The target was an ABM domain-containing protein from a Chloroflexota bacterium.

Its sequence: MTGRVTVFFEANPERRARLLELLRADAEGSPAEPGNVCFRVSQDIVDSDRFVICEDWESREALHEHFEQDYAKAVKAAFTDPQLITGFDTWFAGEGA

The starting nanobody, numbered sequentially along its chain: QVQLQESGGGLVQAGSSLRLACAATGSTYRINYMGWYRQAPGKQRGMVAIIFSFGFTNYADSVKGRFTISRDNAKNTVYLQMNSLKPEDTATYYCHALATPGPGSPKDSAYYWGQGTQVTVSS

Backbone model:
């Protein structure tokens, strides 16, 4: 069963460049992982502090293994660091709009 | 608005266990994560454990294998089971949450902190 995750998030404007470094590492590493179907990071064209990560994994186990990678740990930590990410909302397959 | 209420702290001997609880009231559209940070005197506040709304967790390296965070969604409550406590776990433990008031738009997300509960581990 595939696991589709969409994360809408907003960067701290003063730390956006650092956040982009972390996101780039995640986006460069994740597609090569076993079980990754899709991994995309997009920046909003009218608000450069707004981002979306769209990811799809073959299984929850594949997603768990993803979070063991150093680049994935760094991004996951950013989601709990208000100096980097000021807010987010996560959607799963079959959940909210 | 979200209010966070901690419980379960105390003074224990090294090697003992404690279980912290944090209840969230006044929930909005989504609490995207809840968890625990801690601060010892003279130290910066640091992440201990986080549980995201979709069930994934993140732990500080210093507590992996000893602490377990869990969630009761029906009660909007998270628990931190702390086993094999060490004197270096001594700190004020703060419940923490990120809540979002509407779908797909993180702009109005807000961070919430509890008042803190003291955990003291004597050697």
């Amino acid at each position: 069963m595939t696991g589709r995750v969409t994360v809408f998030f907003e960067a701290n404007p003063e730390r956006r460049a650092r956040l982009l470094e972390l996101l780039r590492a995640d986006a460069e590493g994740s597609p090569a992982e076993p079980g990754n179907v899709c991994f995309r990071v997009s920046q909003d064209i009218v608000d450069s502090d707004r981002f979306v990560i769209c990811e799809d994994w073959e299984s929850r186990e594949a997603l768990h293994e993803h979070f063991e990678q150093d680049y994935a740990k760094a991004v996951k930590a950013a989601f709990t660091d208000p100096q980097l990410i000021t807010g987010f909302d996560t959607w799963f397959a079959g959940e909210g709009a | 608005q979200v209010q966070l209420q901690e419980s379960g702290g105390g003074l224990v001997q090294a090697g003992s266990s404690l279980r912290l609880a944090c209840a969230a009231t006044g929930s909005t559209y989504r609490i995207n994560y809840m968890g625990w940070y801690r601060q010892a005197p003279g130290k910066q506040r640091g992440m201990v454990a986080i549980i995201f709304s979709f069930g994934f967790t993140n732990y500080a390296d210093s507590v992996k294998g000893r602490f377990t965070i869990s969630r009761d969604n029906a009660k909007n409550t998270v628990y931190l089971q702390m086993n094999s406590l060490k004197p270096e776990d001594t700190a004020t433990y703060y419940c923490h949450a990120l809540a979002t008031p509407g779908p797909g738009s993180p702009k109005d997300s807000a961070y919430y902190w509890g008042q803190g509960t003291q955990v003291t581990v004597s050697s």

All structures and effects described here came from a predictive model, not from measurement, and real binding may differ.

We began in the nanobody's CDR1 with p.Tyr33Phe, which was predicted to strengthen binding. Both rings lay against the target's Thr80 and Phe88, so the hydroxyl was probably dispensable in this largely nonpolar spot. Elsewhere, binder Tyr37 lost a backbone hydrogen bond, but an unfavorable pairing of binder Lys64 with target Lys73 also disappeared. This mutant became the parent.

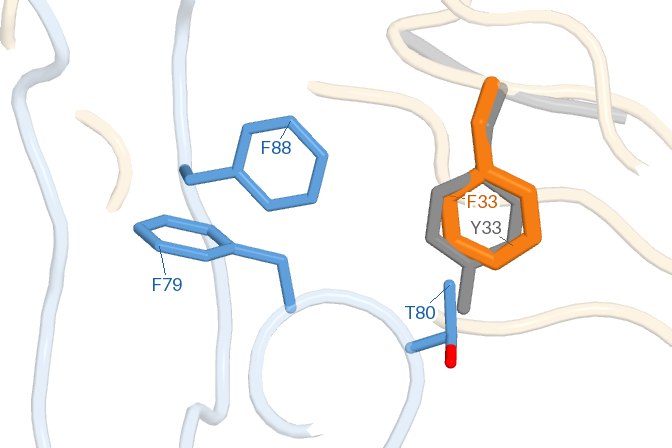
Binder p.Tyr33Phe near Phe79, Thr80 and Phe88, with the old side chain gray, the new one orange and target residues blue. Only one of the repeated predictions is pictured each time, with dashes for its possible hydrogen bonds; the text follows the consensus of the predictions, so the two can differ.

With p.Phe54Leu/p.Lys107Arg, the nanobody was more likely to bind, by the model. In CDR2, leucine kept the contact with target Phe92 and traded Thr90 for Val5. In CDR3, lysine had merely rested against target Glu10, whereas arginine formed salt bridges with Glu10 and Asp47, despite approaching the positive Arg50. Either substitution could have been responsible, and both were carried forward.

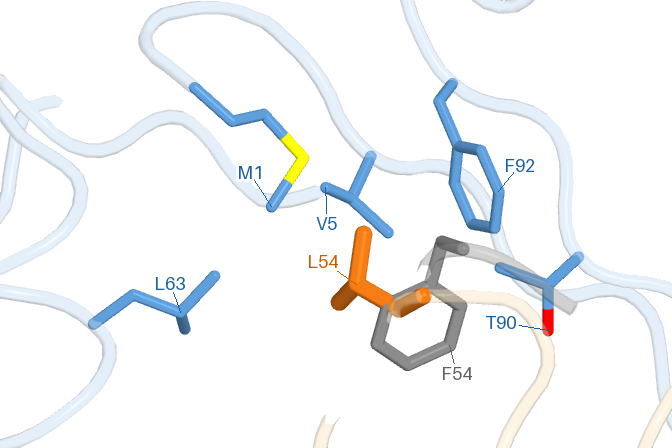
Binder p.Phe54Leu near target Val5, Thr90 and Phe92.

The CDR3 substitution p.Leu98Asn was predicted to diminish binding. Asparagine still touched the target's Phe88, but a polar amide may have been a poorer partner for that ring. Binder Phe52 also lost contact with Phe88, and binder Asn32 with target Asp89. The parent stayed.

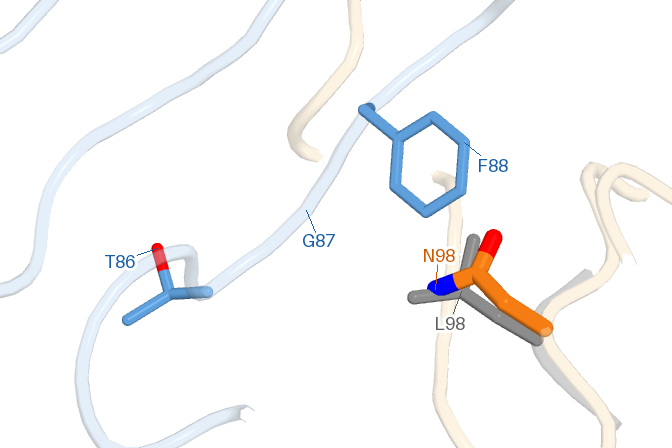
Binder p.Leu98Asn near target Gly87 and Phe88.

For p.Arg30Gln/p.Pro106Leu, the prediction was severe damage, and the model could no longer place the nanobody reliably. In the parent, CDR1's Arg30 formed a salt bridge with target Asp89, and CDR3's Pro106 nestled against Phe8, Phe9, Glu10 and Phe88. Losing either the charge or the rigid ring might explain the result, and the mutant was dropped.

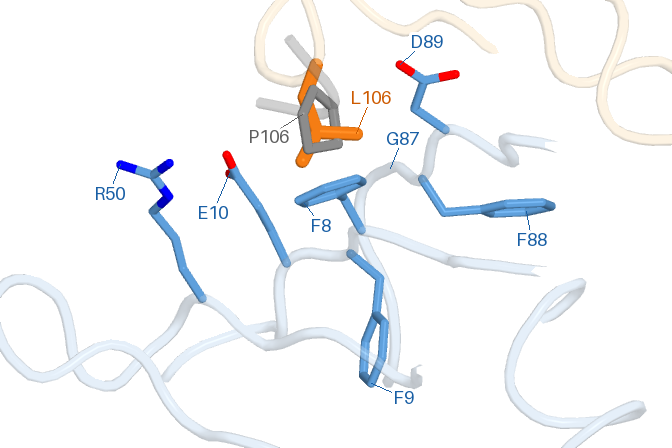
Binder p.Pro106Leu near target Phe8, Phe9, Glu10 and Phe88.

In CDR2, p.Phe52Tyr/p.Thr57Ser was predicted to weaken binding greatly and was discarded. No dependable complex emerged. Binder Phe52 had sat among the target's Lys76, Thr80 and Phe88, while Thr57 hydrogen-bonded to Lys76 through its backbone. Serine could in principle keep that bond, so a poorly accommodated tyrosine hydroxyl was a plausible but untested explanation.

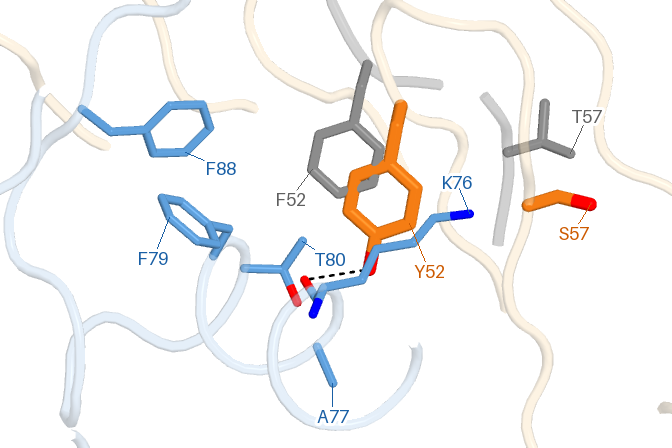
Binder p.Phe52Tyr/p.Thr57Ser near target Lys76, Thr80 and Phe88.

The mutant p.Leu54Gly/p.Gly104Phe was less likely to bind, by the model, and was set aside. In CDR3, the new phenylalanine reached the target's Phe8 and Trp91, where glycine had made little contact. But removing the leucine gave up Val5 and left only a glancing touch on Phe92, a loss that may have outweighed the gain.

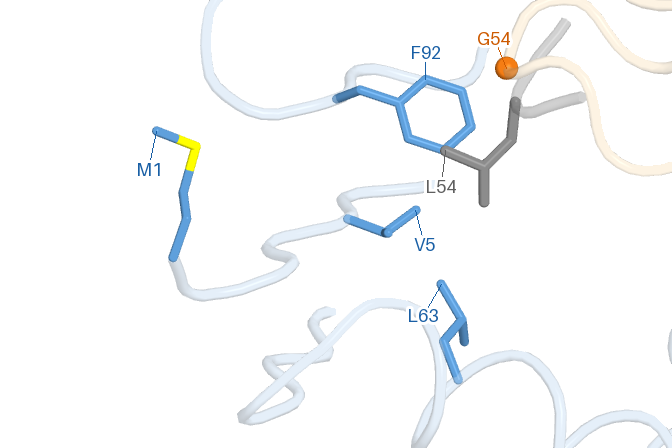
Binder p.Leu54Gly near target Val5, Leu63 and Phe92.

Next came p.Tyr29Asn/p.Phe56Asn, predicted to diminish binding sharply. CDR1's Tyr29 had only brushed the target, and its replacement made no lasting contact. CDR2's Phe56 had covered Leu63, His64 and Phe67 on a target helix, whereas asparagine reached only Phe67. That lost coverage seemed the likelier cause, and we kept the parent.

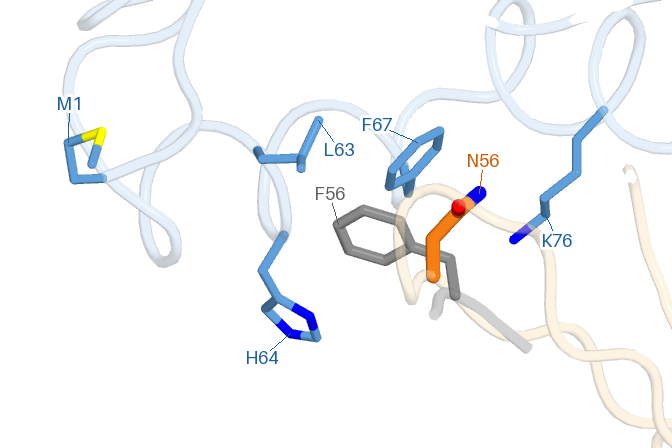
Binder p.Phe56Asn near target Leu63, His64 and Phe67.

The combination p.Phe52Trp/p.Leu98Asn was predicted to boost binding. Tryptophan kept the target's Lys76 and Thr80 and exchanged Phe88 for Phe79, while Asn98 stayed against Phe88. Because p.Leu98Asn alone had been unfavorable in this same parent, the gain pointed to the tryptophan, whose broader ring perhaps fitted the helical surface better. Both substitutions passed into the new parent.

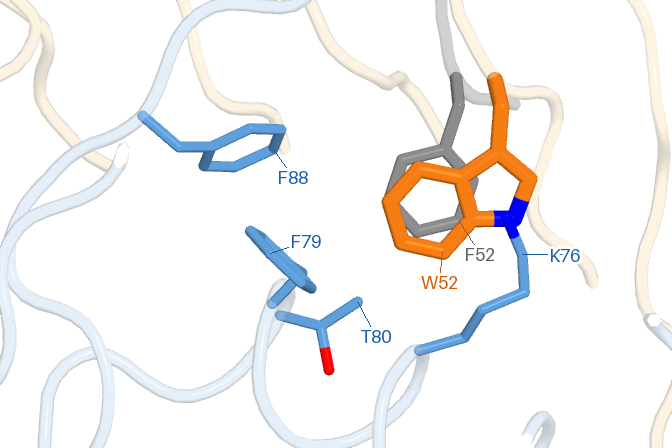
Binder p.Phe52Trp near target Lys76, Phe79, Thr80 and Phe88.

With p.Phe33Asp/p.Pro106Glu, the model predicted much weaker binding and settled on no clear arrangement. Both original residues had leaned on the target's Phe88, with Phe33 also meeting Thr80, and Pro106 meeting Phe8 and Phe9. Burying carboxylates against such aromatic surfaces would presumably be costly. Neither substitution was kept.

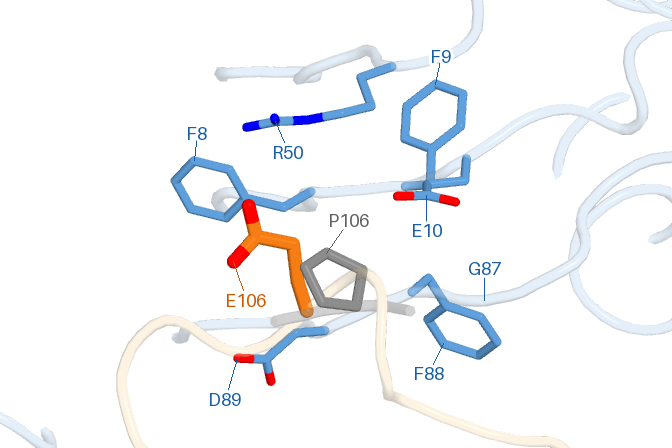
Binder p.Pro106Glu near target Phe8, Phe9 and Phe88.

We then came to p.Asn32Arg/p.Phe56Asn, which was predicted to be highly damaging and went no further. Its position on the target was uncertain. CDR1's Asn32 had hydrogen-bonded to the target backbone at Phe88 and Thr90, where a long arginine might not fit. However, the helix-covering Phe56 was also gone, so the arginine's own effect was unknown.

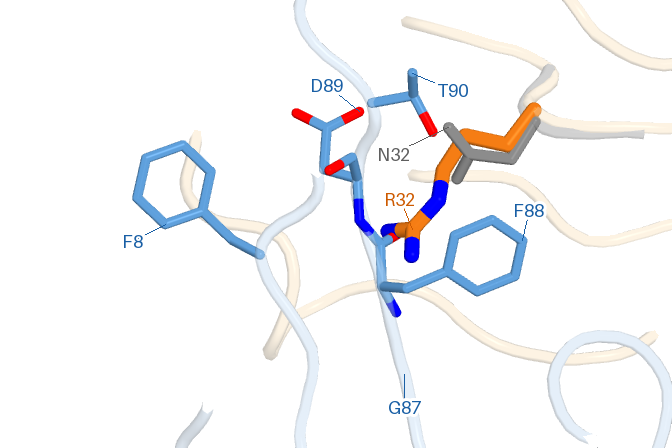
Binder p.Asn32Arg, laid onto the earlier design's pose, near target Phe88, Asp89 and Thr90.

On its own, p.Phe56Arg left the nanobody far less likely to bind, by the model, with no trustworthy placement. The phenyl ring had rested on the target's Arg60, Leu63, His64 and Phe67. Arginine probably covered this patch poorly while bringing positive charge near Arg60. The parent kept its phenylalanine.

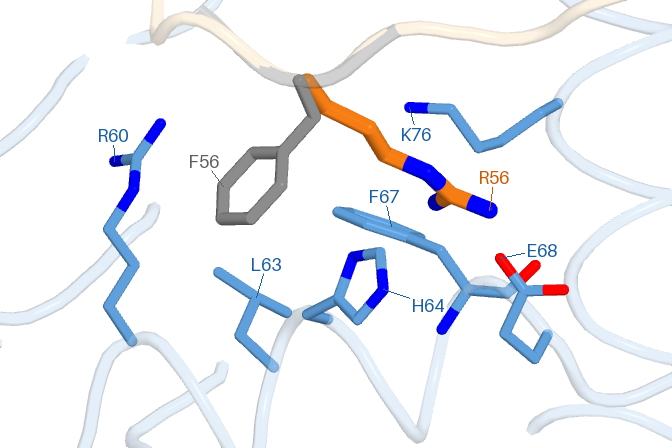
Binder p.Phe56Arg, laid onto the earlier design's pose, near target Arg60, Leu63, His64 and Phe67.

The pair p.Trp52Asn/p.Thr100Ser was predicted to weaken binding drastically and was rejected. The model found no convincing complex. CDR3's Thr100 had only grazed target Asp89, so the likelier problem was that a small amide could not replace tryptophan's broad contact with Lys76, Phe79 and Thr80.

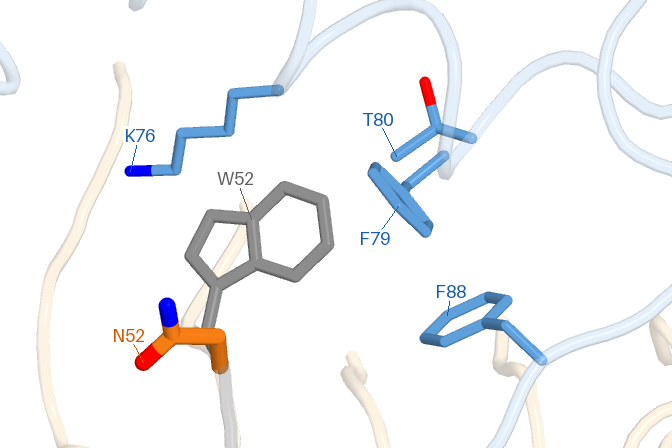
Binder p.Trp52Asn near target Lys76, Phe79 and Thr80.

In CDR3, p.Ser109Asp was predicted to be very damaging. Serine had hydrogen-bonded to the backbone of target Phe88, whereas aspartate held no stable contact, and binder His96 lost its bond to the backbone of target Thr80. A carboxylate cannot donate a hydrogen bond as a hydroxyl can, and it may also have been repelled by target Asp89. Serine stayed.

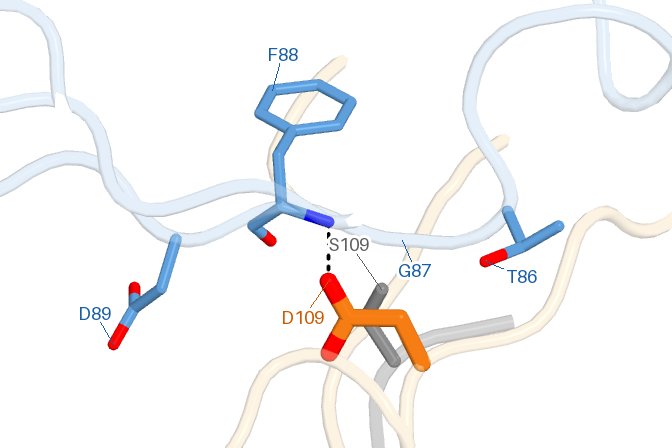
Binder p.Ser109Asp near target Gly87, Phe88 and Asp89.

A steep fall in binding was predicted for p.Phe33Ala/p.Phe56Gln, which the model could not position with confidence. It removed one ring from the target's Thr80 and Phe88 and another from the helix bearing Leu63 and Phe67. Alanine was probably too small and glutamine too polar, though their effects could not be separated. The parent was unchanged.

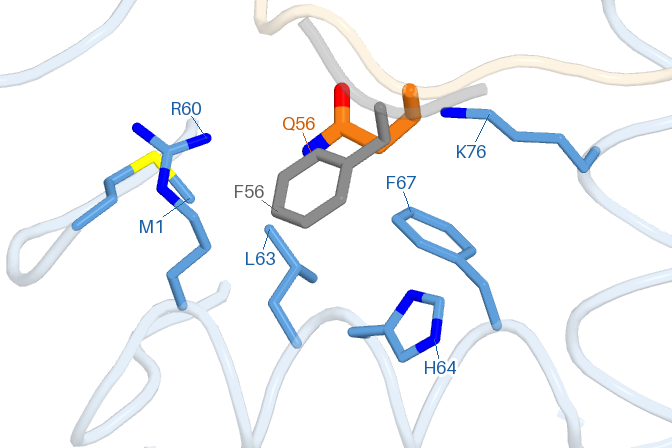
Binder p.Phe56Gln near target Arg60, Leu63, His64 and Phe67.

The single substitution p.Tyr111Ser was predicted to diminish binding greatly, leaving the complex poorly defined. This CDR3 tyrosine had lain against the target's Phe79, Thr80, Pro82, Ile85 and Thr86, hydrogen-bonding to the backbone of Phe79 and Ile85. Serine offered a hydroxyl but presumably lacked the reach and surface to do either job, and it was not adopted.

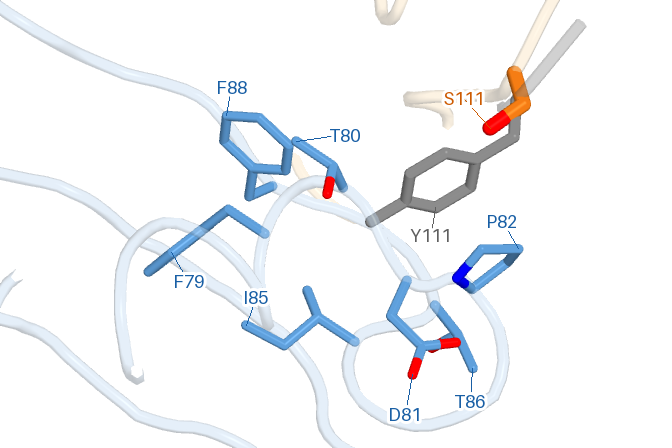
Binder p.Tyr111Ser near target Phe79, Thr80, Pro82 and Ile85.

The mutant p.Asn58Asp/p.Gly104Phe was predicted to be advantageous and became the parent. In CDR2, aspartate turned a faint contact with target Lys76 into a salt bridge. Phe104 again met the target's Phe8 and Trp91, now adding a backbone hydrogen bond to Asp89, and binder Pro106 gained a backbone bond with target Phe88. Neither substitution was tested alone, but the result suggested that the earlier setback with Phe104 had come from losing Leu54.

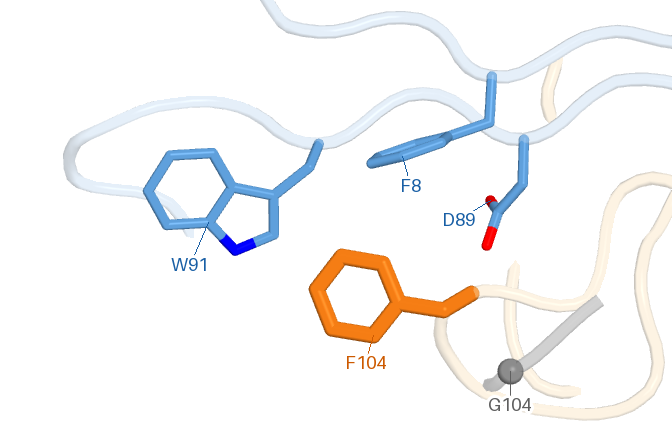
Binder p.Gly104Phe near target Phe8, Asp89 and Trp91.

For p.Thr28Ile/p.Ser53Leu, the prediction was that both changes together were tolerated, with binding about the same. Position 28 in CDR1 made no persistent contact with either side chain. In CDR2, leucine kept serine's contact with target Phe92 and added Thr90, without evident benefit. We retained the parent.

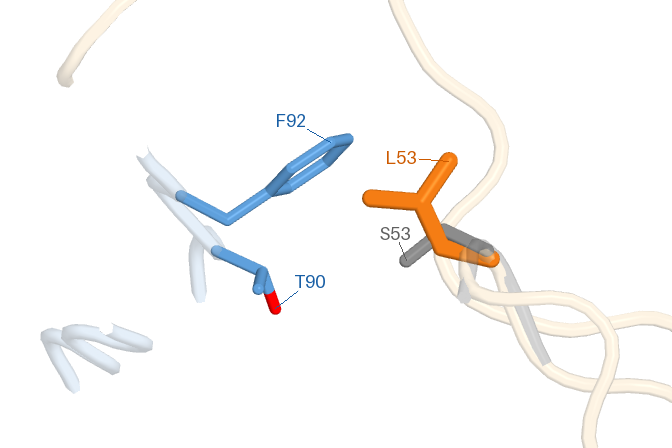
Binder p.Ser53Leu near target Thr90 and Phe92.

With p.Arg30Lys/p.Ser53Arg, the nanobody was about as likely to bind, by the model, so the parent stood. Lysine preserved the salt bridge to target Asp89 but lost the one to Glu95, which the new Arg53 took over while also bonding to the Thr90 backbone. Binder Phe104 and Pro106 lost their backbone hydrogen bonds, so gains and losses may have cancelled.

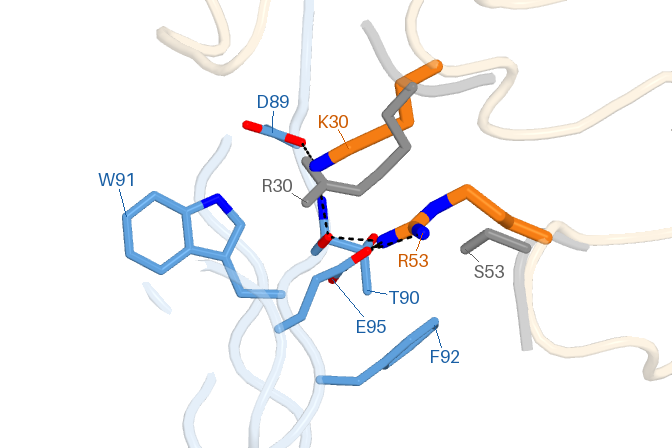
Binder p.Arg30Lys/p.Ser53Arg near target Asp89, Thr90 and Glu95.

The best design overall was therefore p.Tyr33Phe/p.Phe52Trp/p.Phe54Leu/p.Asn58Asp/p.Leu98Asn/p.Gly104Phe/p.Lys107Arg. It had a confidently modelled interface and was predicted to bind far better than the starting nanobody.

Its sequence: QVQLQESGGGLVQAGSSLRLACAATGSTYRINFMGWYRQAPGKQRGMVAIIWSLGFTDYADSVKGRFTISRDNAKNTVYLQMNSLKPEDTATYYCHANATPGPFSPRDSAYYWGQGTQVTVSS

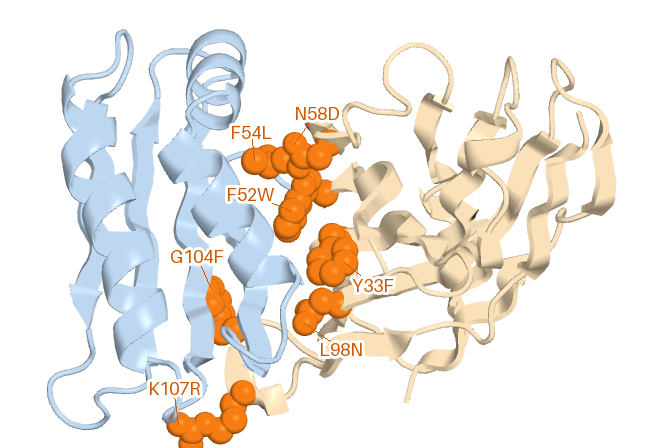
The whole final complex, with the target pale blue, the binder pale orange and side chains that differ from the start as orange spheres.

So what did this target want? The predictions favored broad nonpolar coverage. On the binder, that meant phenylalanine at 56 against the helix around target Leu63 and Phe67, tryptophan at 52 against Phe79 and Thr80, and tyrosine at 111 beside Pro82 and Ile85. Binder Phe33 and Pro106 covered target Phe88, Leu54 met Phe92, and Phe104 reached Phe8 and Trp91.

They also favored small, neutral hydrogen-bonding residues, binder Asn32 and Ser109, along the backbone at target Phe88. Charges suited places where they had partners: a positive residue at binder position 30 for target Asp89, and aspartate at 58 for Lys76. Arg107 lay by target Glu10, although its salt bridges were absent from the final model. Binder positions 28 and 53 appeared permissive.

What the predictions disfavored most clearly was arginine at 56, aspartate at 109 and serine at 111, each tested alone. The paired substitutions further argued against trading the nonpolar residues at 33, 52, 54 and 56 for small, polar or charged ones, and against replacing Pro106.